How can a nanobody grip a surface where small greasy patches lie among charged side chains and exposed backbone? That is the problem posed by this site, largely a helix and a nearby loop, on a bacterial YbjN domain-containing protein. Nothing here is measured: all structures and outcomes are a model's predictions.

Target: MKIGHLVQIAADLEEAGLIWQPEIGDEVSEKSQPVRVSILVDPQGMTPSELRTTFLWLPTVEQLINQLEARQAILFHAGLELSEKEYCYRTVIRASVGEFEASAQTLRCALALSMRDFLLAKNYAVN

Starting nanobody: QVQLQESGGGLVQPGGSLRLSCAASGSVSSIFAMGWYRQPPGKQREWVATIFESGIPIYADSVKGRFAISRDNAKNTVYLQMNDLKPEDTAVYYCNAFTDDGESWGQGTQVTVSS

A model of the two together, with the target as the first chain:
Amino acid sequence: MKIGHLVQIAADLEEAGLIWQPEIGDEVSEKSQPVRVSILVDPQGMTPSELRTTFLWLPTVEQLINQLEARQAILFHAGLELSEKEYCYRTVIRASVGEFEASAQTLRCALALSMRDFLLAKNYAVN
Amino acid sequence: QVQLQESGGGLVQPGGSLRLSCAASGSVSSIFAMGWYRQPPGKQREWVATIFESGIPIYADSVKGRFAISRDNAKNTVYLQMNDLKPEDTAVYYCNAFTDDGESWGQGTQVTVSS
């Protein structure tokens, strides 16, 4: 697995406005050591704000879908596809602000990329 | 693998500015993030800022708003612009680079903030 790709997308998601509600069992990357991916098992007395300062949240596919539902968006398509002799996952998010398509080597990364583009479009949409 | 060279450290008065540079060479295509750390006298090394290949920066709370990390992908160089420097910013500043296989560190550059 190319952990650097997922961690980069997680940083993009945070910048785009995805707000992590920390829970025990969440997969995280240490901001000070991005190659260190772990499961949050003991917050060590940190508040949610301190956890967000320390870690990047690596959302699962199910967590990303929950974030879409909370924003009245739908996962319109998710599939493993063959393109130019390469297999990839392709996702399409459909929302009032548009459609957001991405492809990646994993479903998690493809969905996270689509989510990023959706969040950016919501943030910068103007009349 | 990846070699890192920091530059730009020095002596500065409180309220002053410095710009640190870190040039990467070697297997630079494998780098997904680069960052700055510092070690104050008698203390443990602490994280300052990270910039991802995408250009997205993240900062430690203690420097947010005063420091800016940036990168020049063509030169494989990362910069740390340090403004409104305070005596507590005195430290050896280290650059590092992250790949999927681990991390590489520079030798460090001294920053001293003194009146």
């Amino acid at each position: 697995m190319k952990i650097g790709h997922l961690v980069q997308i997680a940083a993009d998601l945070e910048e785009a406005g995805l707000i992590w509600q920390p829970e025990i069992g969440d997969e995280v990357s240490e901001k000070s050591q991005p190659v260190r991916v772990s499961i949050l098992v003991d917050p060590q007395g940190m508040t949610p704000s301190e956890l967000r300062t320390t870690f990047l949240w690596l959302p699962t596919v199910e967590q990303l879908i929950n974030q879409l539902e909370a924003r009245q968006a739908i996962l319109f398509h998710a599939g493993l596809e063959l393109s130019e002799k390469e297999y990839c996952y392709r996702t399409v998010i459909r929302a009032s602000v548009g459609e957001f398509e991405a492809s990646a080597q994993t479903l998690r990364c493809a969905l996270a990329l689509s989510m990023r583009d959706f969040l950016l479009a919501k943030n910068y949409a103007v009349n | 693998q990846v070699q890192l060279q920091e530059s730009g450290g020095g002596l500065v008065q409180p309220g002053g500015s410095l710009r640190l540079s870190c040039a990467a060479s070697g297997s630079v295509s494998s780098i997904f993030a680069m960052g700055w750390y510092r070690q104050p006298p008698g203390k443990q090394r602490e994280w300052v800022a990270t910039i991802f290949e995408s250009g997205i920066p993240i900062y430690a709370d203690s420097v947010k708003g005063r420091f800016a990390i940036s990168r020049d992908n063509a030169k494989n160089t990362v910069y740390l612009q340090m403004n409104d420097l305070k005596p507590e910013d005195t430290a050896v500043y280290y650059c590092n680079a992250f790949t999927d296989d681990g991390e590489s560190w520079g030798q460090g550059t001294q920053v001293t903030v003194s009146s």

Numbering is sequential along each chain, not by an antibody scheme. Every substitution is made in the binder and judged against the baseline, the best design so far.

## Round 1: S54->D

Problem: In CDR2, S54 hydrogen-bonds to target D12 and, through its backbone, to target Q8. What does aspartate do here?

Solution: By the model, binding becomes far less likely. No reliable pose emerges, probably because the new negative charge repels D12.

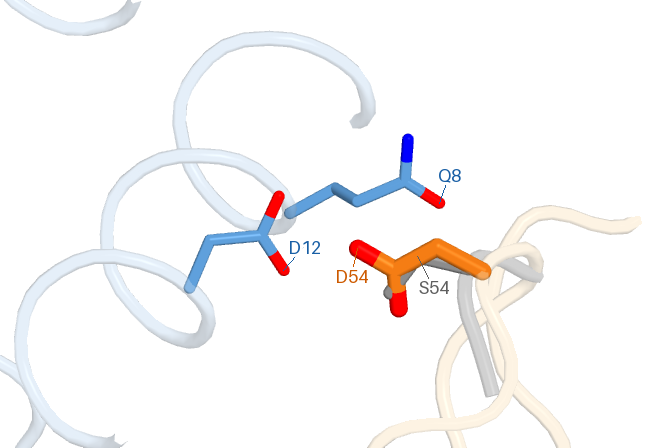
S54->D overlaid on the baseline pose, with the old side chain gray, the new one orange, and target Q8 and D12 blue. The close-ups each come from a single predicted structure, whose polar contacts are dashed; the text counts only contacts that most of the models share.

## Round 2: T50->A

Problem: T50 in CDR2 only grazes target K31 and P34. What follows from trimming it to alanine?

Solution: The variant is far less likely to bind, and the model cannot place it confidently. Such light contacts do not explain the loss.

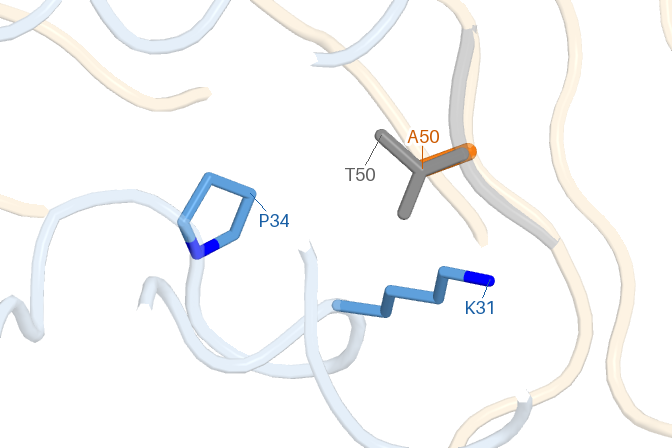
T50->A on the baseline pose, with target K31 and P34.

## Round 3: F52->K

Problem: F52 in CDR2 nestles among target V7, Q8, A11, P34 and L56. How does lysine compare?

Solution: The predicted chance of binding falls steeply, leaving no dependable pose. This mostly nonpolar patch probably cannot accommodate a buried charge.

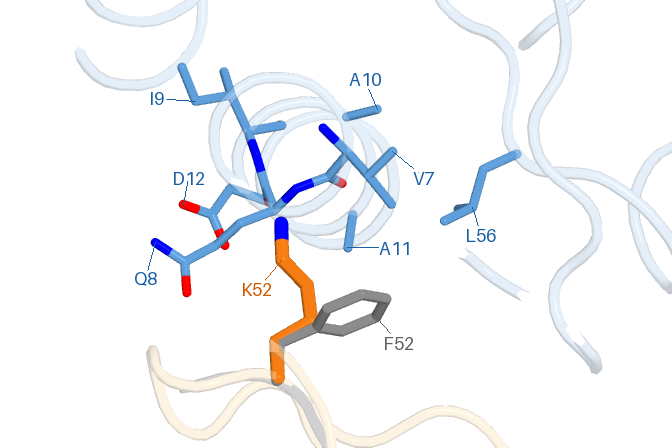
F52->K on the baseline pose, near target V7, Q8, A11 and L56.

## Round 4: G102->S

Problem: G102 in CDR3 brushes target V35. What does adding a serine side chain do?

Solution: The model finds binding about as likely, so glycine stays. Serine makes no lasting target contact, suggesting a peripheral position.

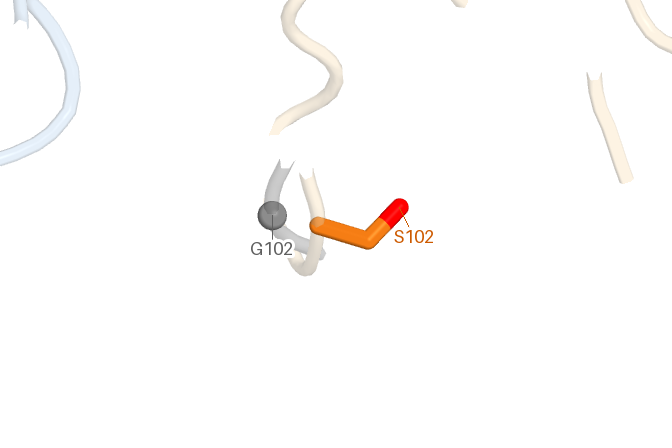
G102->S, with no target residue near enough to draw.

## Round 5: D100->S

Problem: D100 in CDR3 hydrogen-bonds to the backbone of target I3 and G4. How does serine fare?

Solution: Binding is much less likely in the model, and the pose is uncertain. Aspartate probably caps the free backbone NH groups at the start of the target helix, a job that a shorter, neutral side chain does poorly.

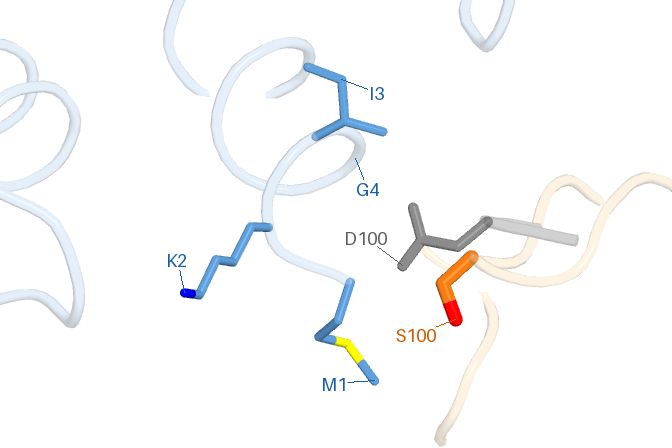
D100->S beside target M1, K2, I3 and G4.

## Round 6: T99->R

Problem: T99 in CDR3 makes glancing contact with target V35. What is the effect of a long, positive arginine?

Solution: This design is more likely to bind, by the model, and becomes the baseline. R99 also only skims V35, so the contacts leave the gain unexplained.

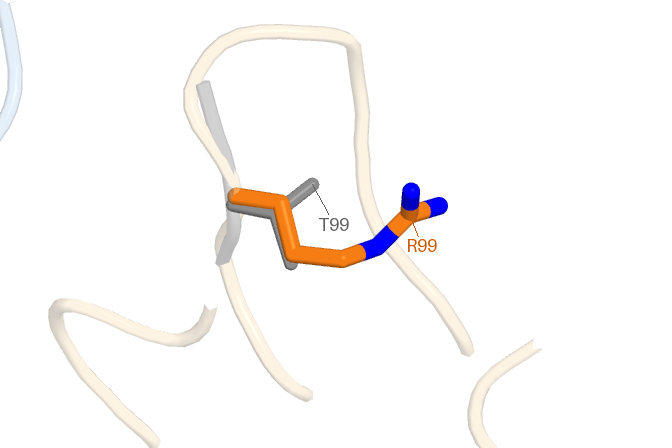
T99->R, with no target residue within drawing range.

## Round 7: F32->N

Problem: F32 in CDR1 rests against target G4, P34 and V35. What happens with asparagine?

Solution: The model rates binding far less likely and settles on no clear pose. A small polar amide is probably a poor cover for this nonpolar surface.

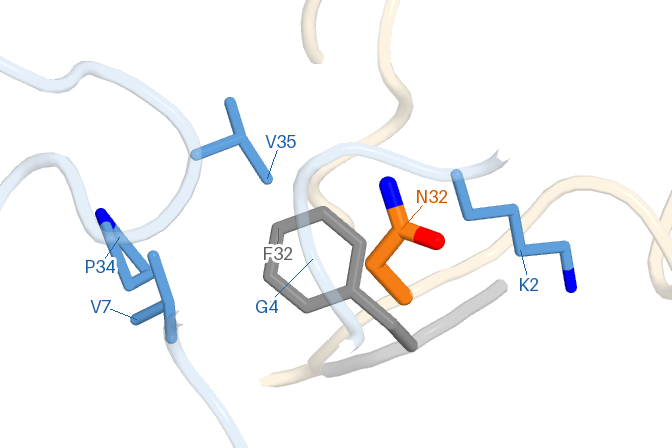
F32->N among target G4, V7, P34 and V35.

## Round 8: F98->P

Problem: F98 in CDR3 lies along target loop residues Q33, P34 and V35. What does proline change?

Solution: Predicted binding becomes far less likely, with no trustworthy pose. Proline removes the aromatic ring and constrains the backbone, which may distort CDR3.

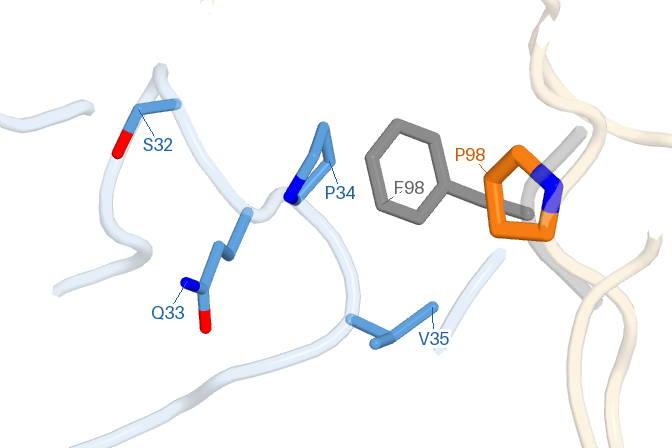
F98->P beside target S32 through V35.

## Round 9: D100->H

Problem: Baseline D100 touches target K2 and I3 and hydrogen-bonds to the backbone of target G4. How does histidine perform?

Solution: It leaves the design much less likely to bind, according to the model. Placement is uncertain; a bulky, mostly neutral ring presumably cannot cap the helix as a carboxylate does.

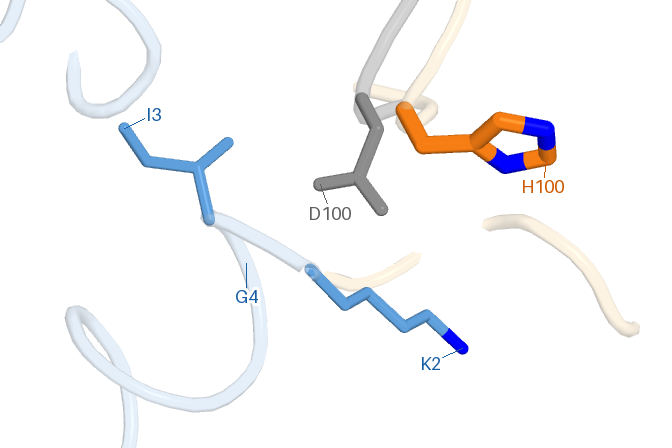
D100->H on the baseline pose, with target K2, I3 and G4.

## Round 10: F32->T

Problem: Threonine offers a methyl and a hydroxyl where F32 meets target G4, P34 and V35. What results?

Solution: The modelled likelihood of binding drops sharply, and no firm pose appears. Threonine is probably too short and polar to span helix and loop.

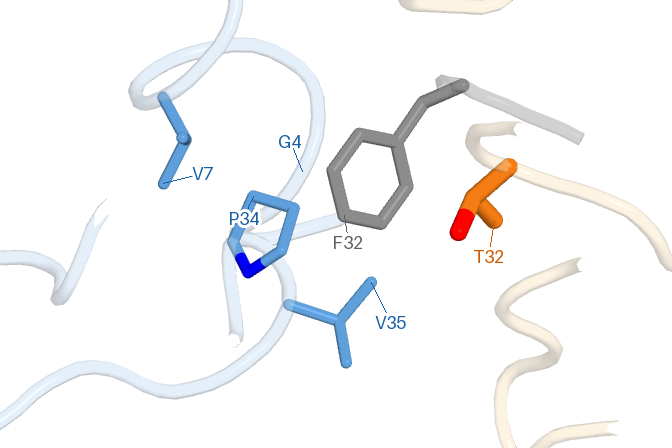
F32->T with target G4, V7, P34 and V35.

## Round 11: F52->D

Problem: F52 contacts target V7, Q8, A11, P34 and L56. What does a small acid do there?

Solution: Binding is predicted to be far less likely, and the pose is unresolved. Both charges fare badly here, suggesting a need for nonpolar bulk.

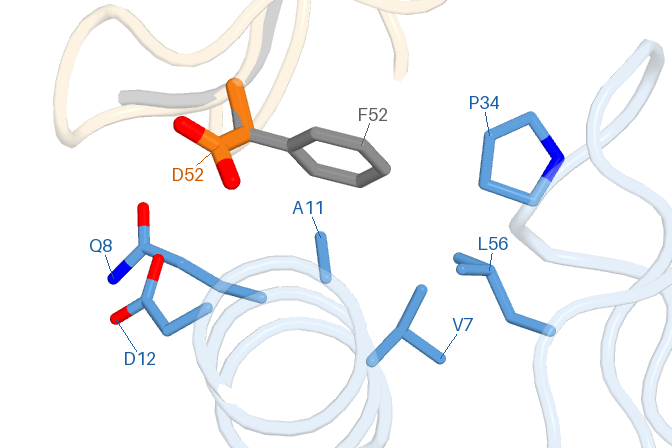
F52->D on the baseline pose, near target V7, Q8, A11, P34 and L56.

## Round 12: F32->R

Problem: F32 covers target G4, P34 and V35. How does long, flexible arginine compare?

Solution: By the model, this variant is far less likely to bind and lacks a convincing pose. Taken with asparagine and threonine, it suggests that the position needs a hydrophobic face as well as reach.

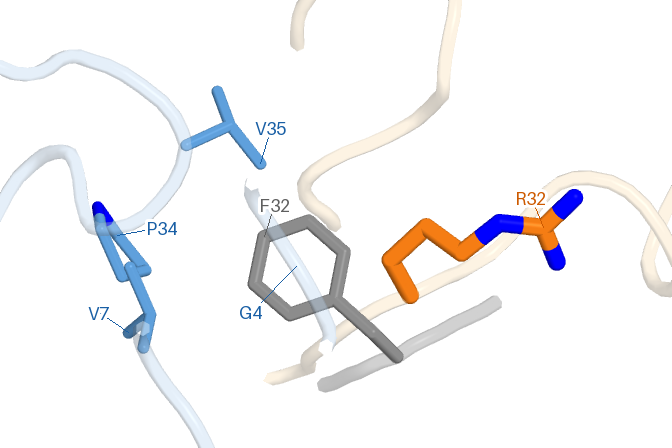
F32->R facing target G4, V7, P34 and V35.

## Round 13: F98->L

Problem: F98 leans on target Q33, P34 and V35. What if leucine replaces it?

Solution: The predicted chance of binding is essentially unchanged, and the baseline keeps F98. Leucine retains only P34, while binder F32 loses its own contact with that residue. The ring seems dispensable, so proline's penalty may come from backbone shape.

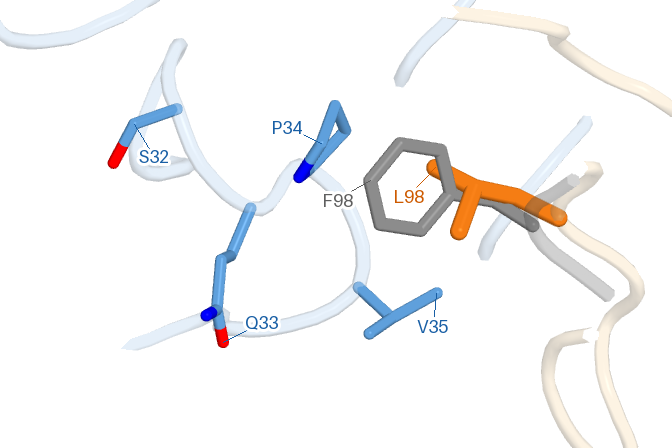
F98->L alongside target S32 through V35.

## Round 14: I56->V

Problem: I56 in CDR2 sits against target A11 and E15. What does removing one carbon do?

Solution: The model makes binding more likely, and V56 joins the baseline. Valine keeps both contacts and adds target D12, perhaps because a smaller branch fits closer to the helix.

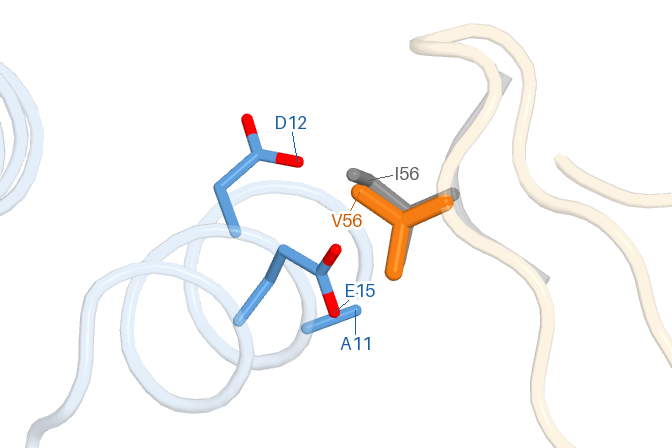
I56->V against target A11, D12 and E15.

## Round 15: I58->F

Problem: I58 in CDR2 touches target K31. How does an aromatic ring fare here?

Solution: Binding becomes far more likely, by the model, and F58 is carried forward. It keeps K31 and reaches target A11 and E14, while binder T50 gains a hydrogen bond to the K31 backbone. The ring probably fills a gap between helix and loop.

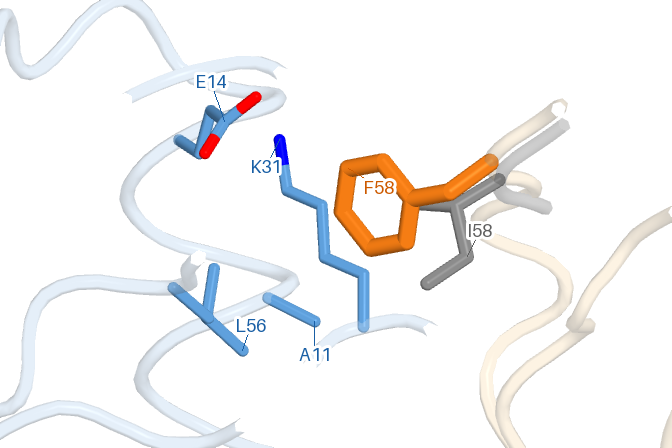
I58->F with target A11, E14, K31 and L56.

## Round 16: D100->L

Problem: D100 now contacts target K2 and hydrogen-bonds to the backbone of target I3 and G4. What does nonpolar leucine do?

Solution: The model judges it less likely to bind, so D100 stays. Leucine touches target M1 instead, and binder F32 loses target G4 and V7. Losing the helix cap plausibly loosens the neighbouring packing.

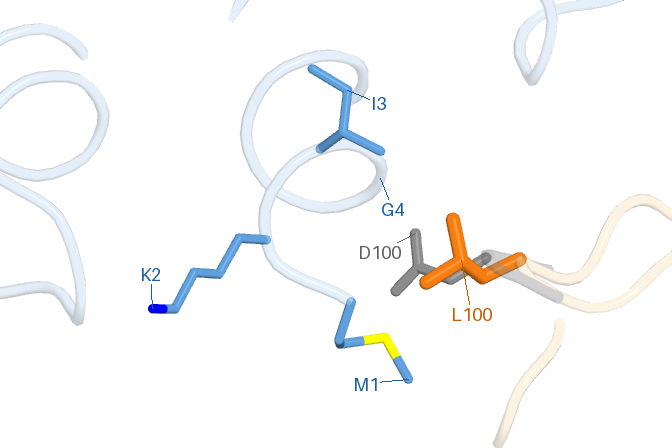
D100->L near target M1, K2, I3 and G4.

## Round 17: F58->Y

Problem: F58 meets target A11, E14 and K31. What follows from adding a hydroxyl?

Solution: Binding is about equally likely in the model, and F58 remains. Tyrosine keeps those contacts and hydrogen-bonds to E14, but that bond may merely repay the cost of displacing water.

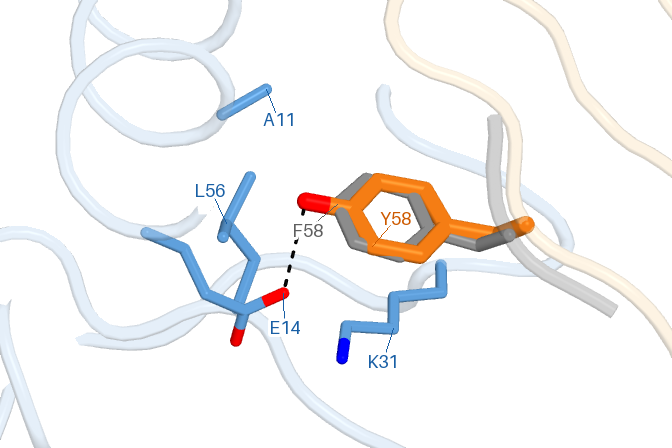
F58->Y with target A11, E14, K31 and L56.

## The resulting design

The best design carries T99->R, I56->V and I58->F and is far more likely to bind than the start, by the model, with a confidently predicted interface.

Final nanobody: QVQLQESGGGLVQPGGSLRLSCAASGSVSSIFAMGWYRQPPGKQREWVATIFESGVPFYADSVKGRFAISRDNAKNTVYLQMNDLKPEDTAVYYCNAFRDDGESWGQGTQVTVSS

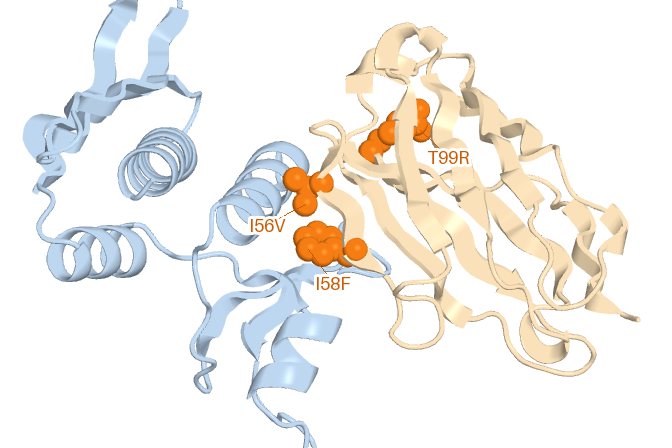
The final complex, with the target pale blue, the binder pale orange and the substituted side chains as orange spheres.

The predictions favor a binder that bridges the target's helix and loop with aromatic rings: phenylalanine at 32 and 52, and phenylalanine or tyrosine at 58. They prefer compact valine at 56, accept phenylalanine or leucine at 98, and favor arginine at 99 for unclear reasons.

Around this core, they favor binder D100 at the start of the helix, neutral S54 facing target D12, and T50 beside the backbone of target K31. Binder Y37, W47 and E103 also contact the target loop, though no round tests them. The substitutions to avoid are polar or charged residues at 32 and 52, an acid at 54, alanine at 50, proline at 98, and loss of the carboxylate at 100.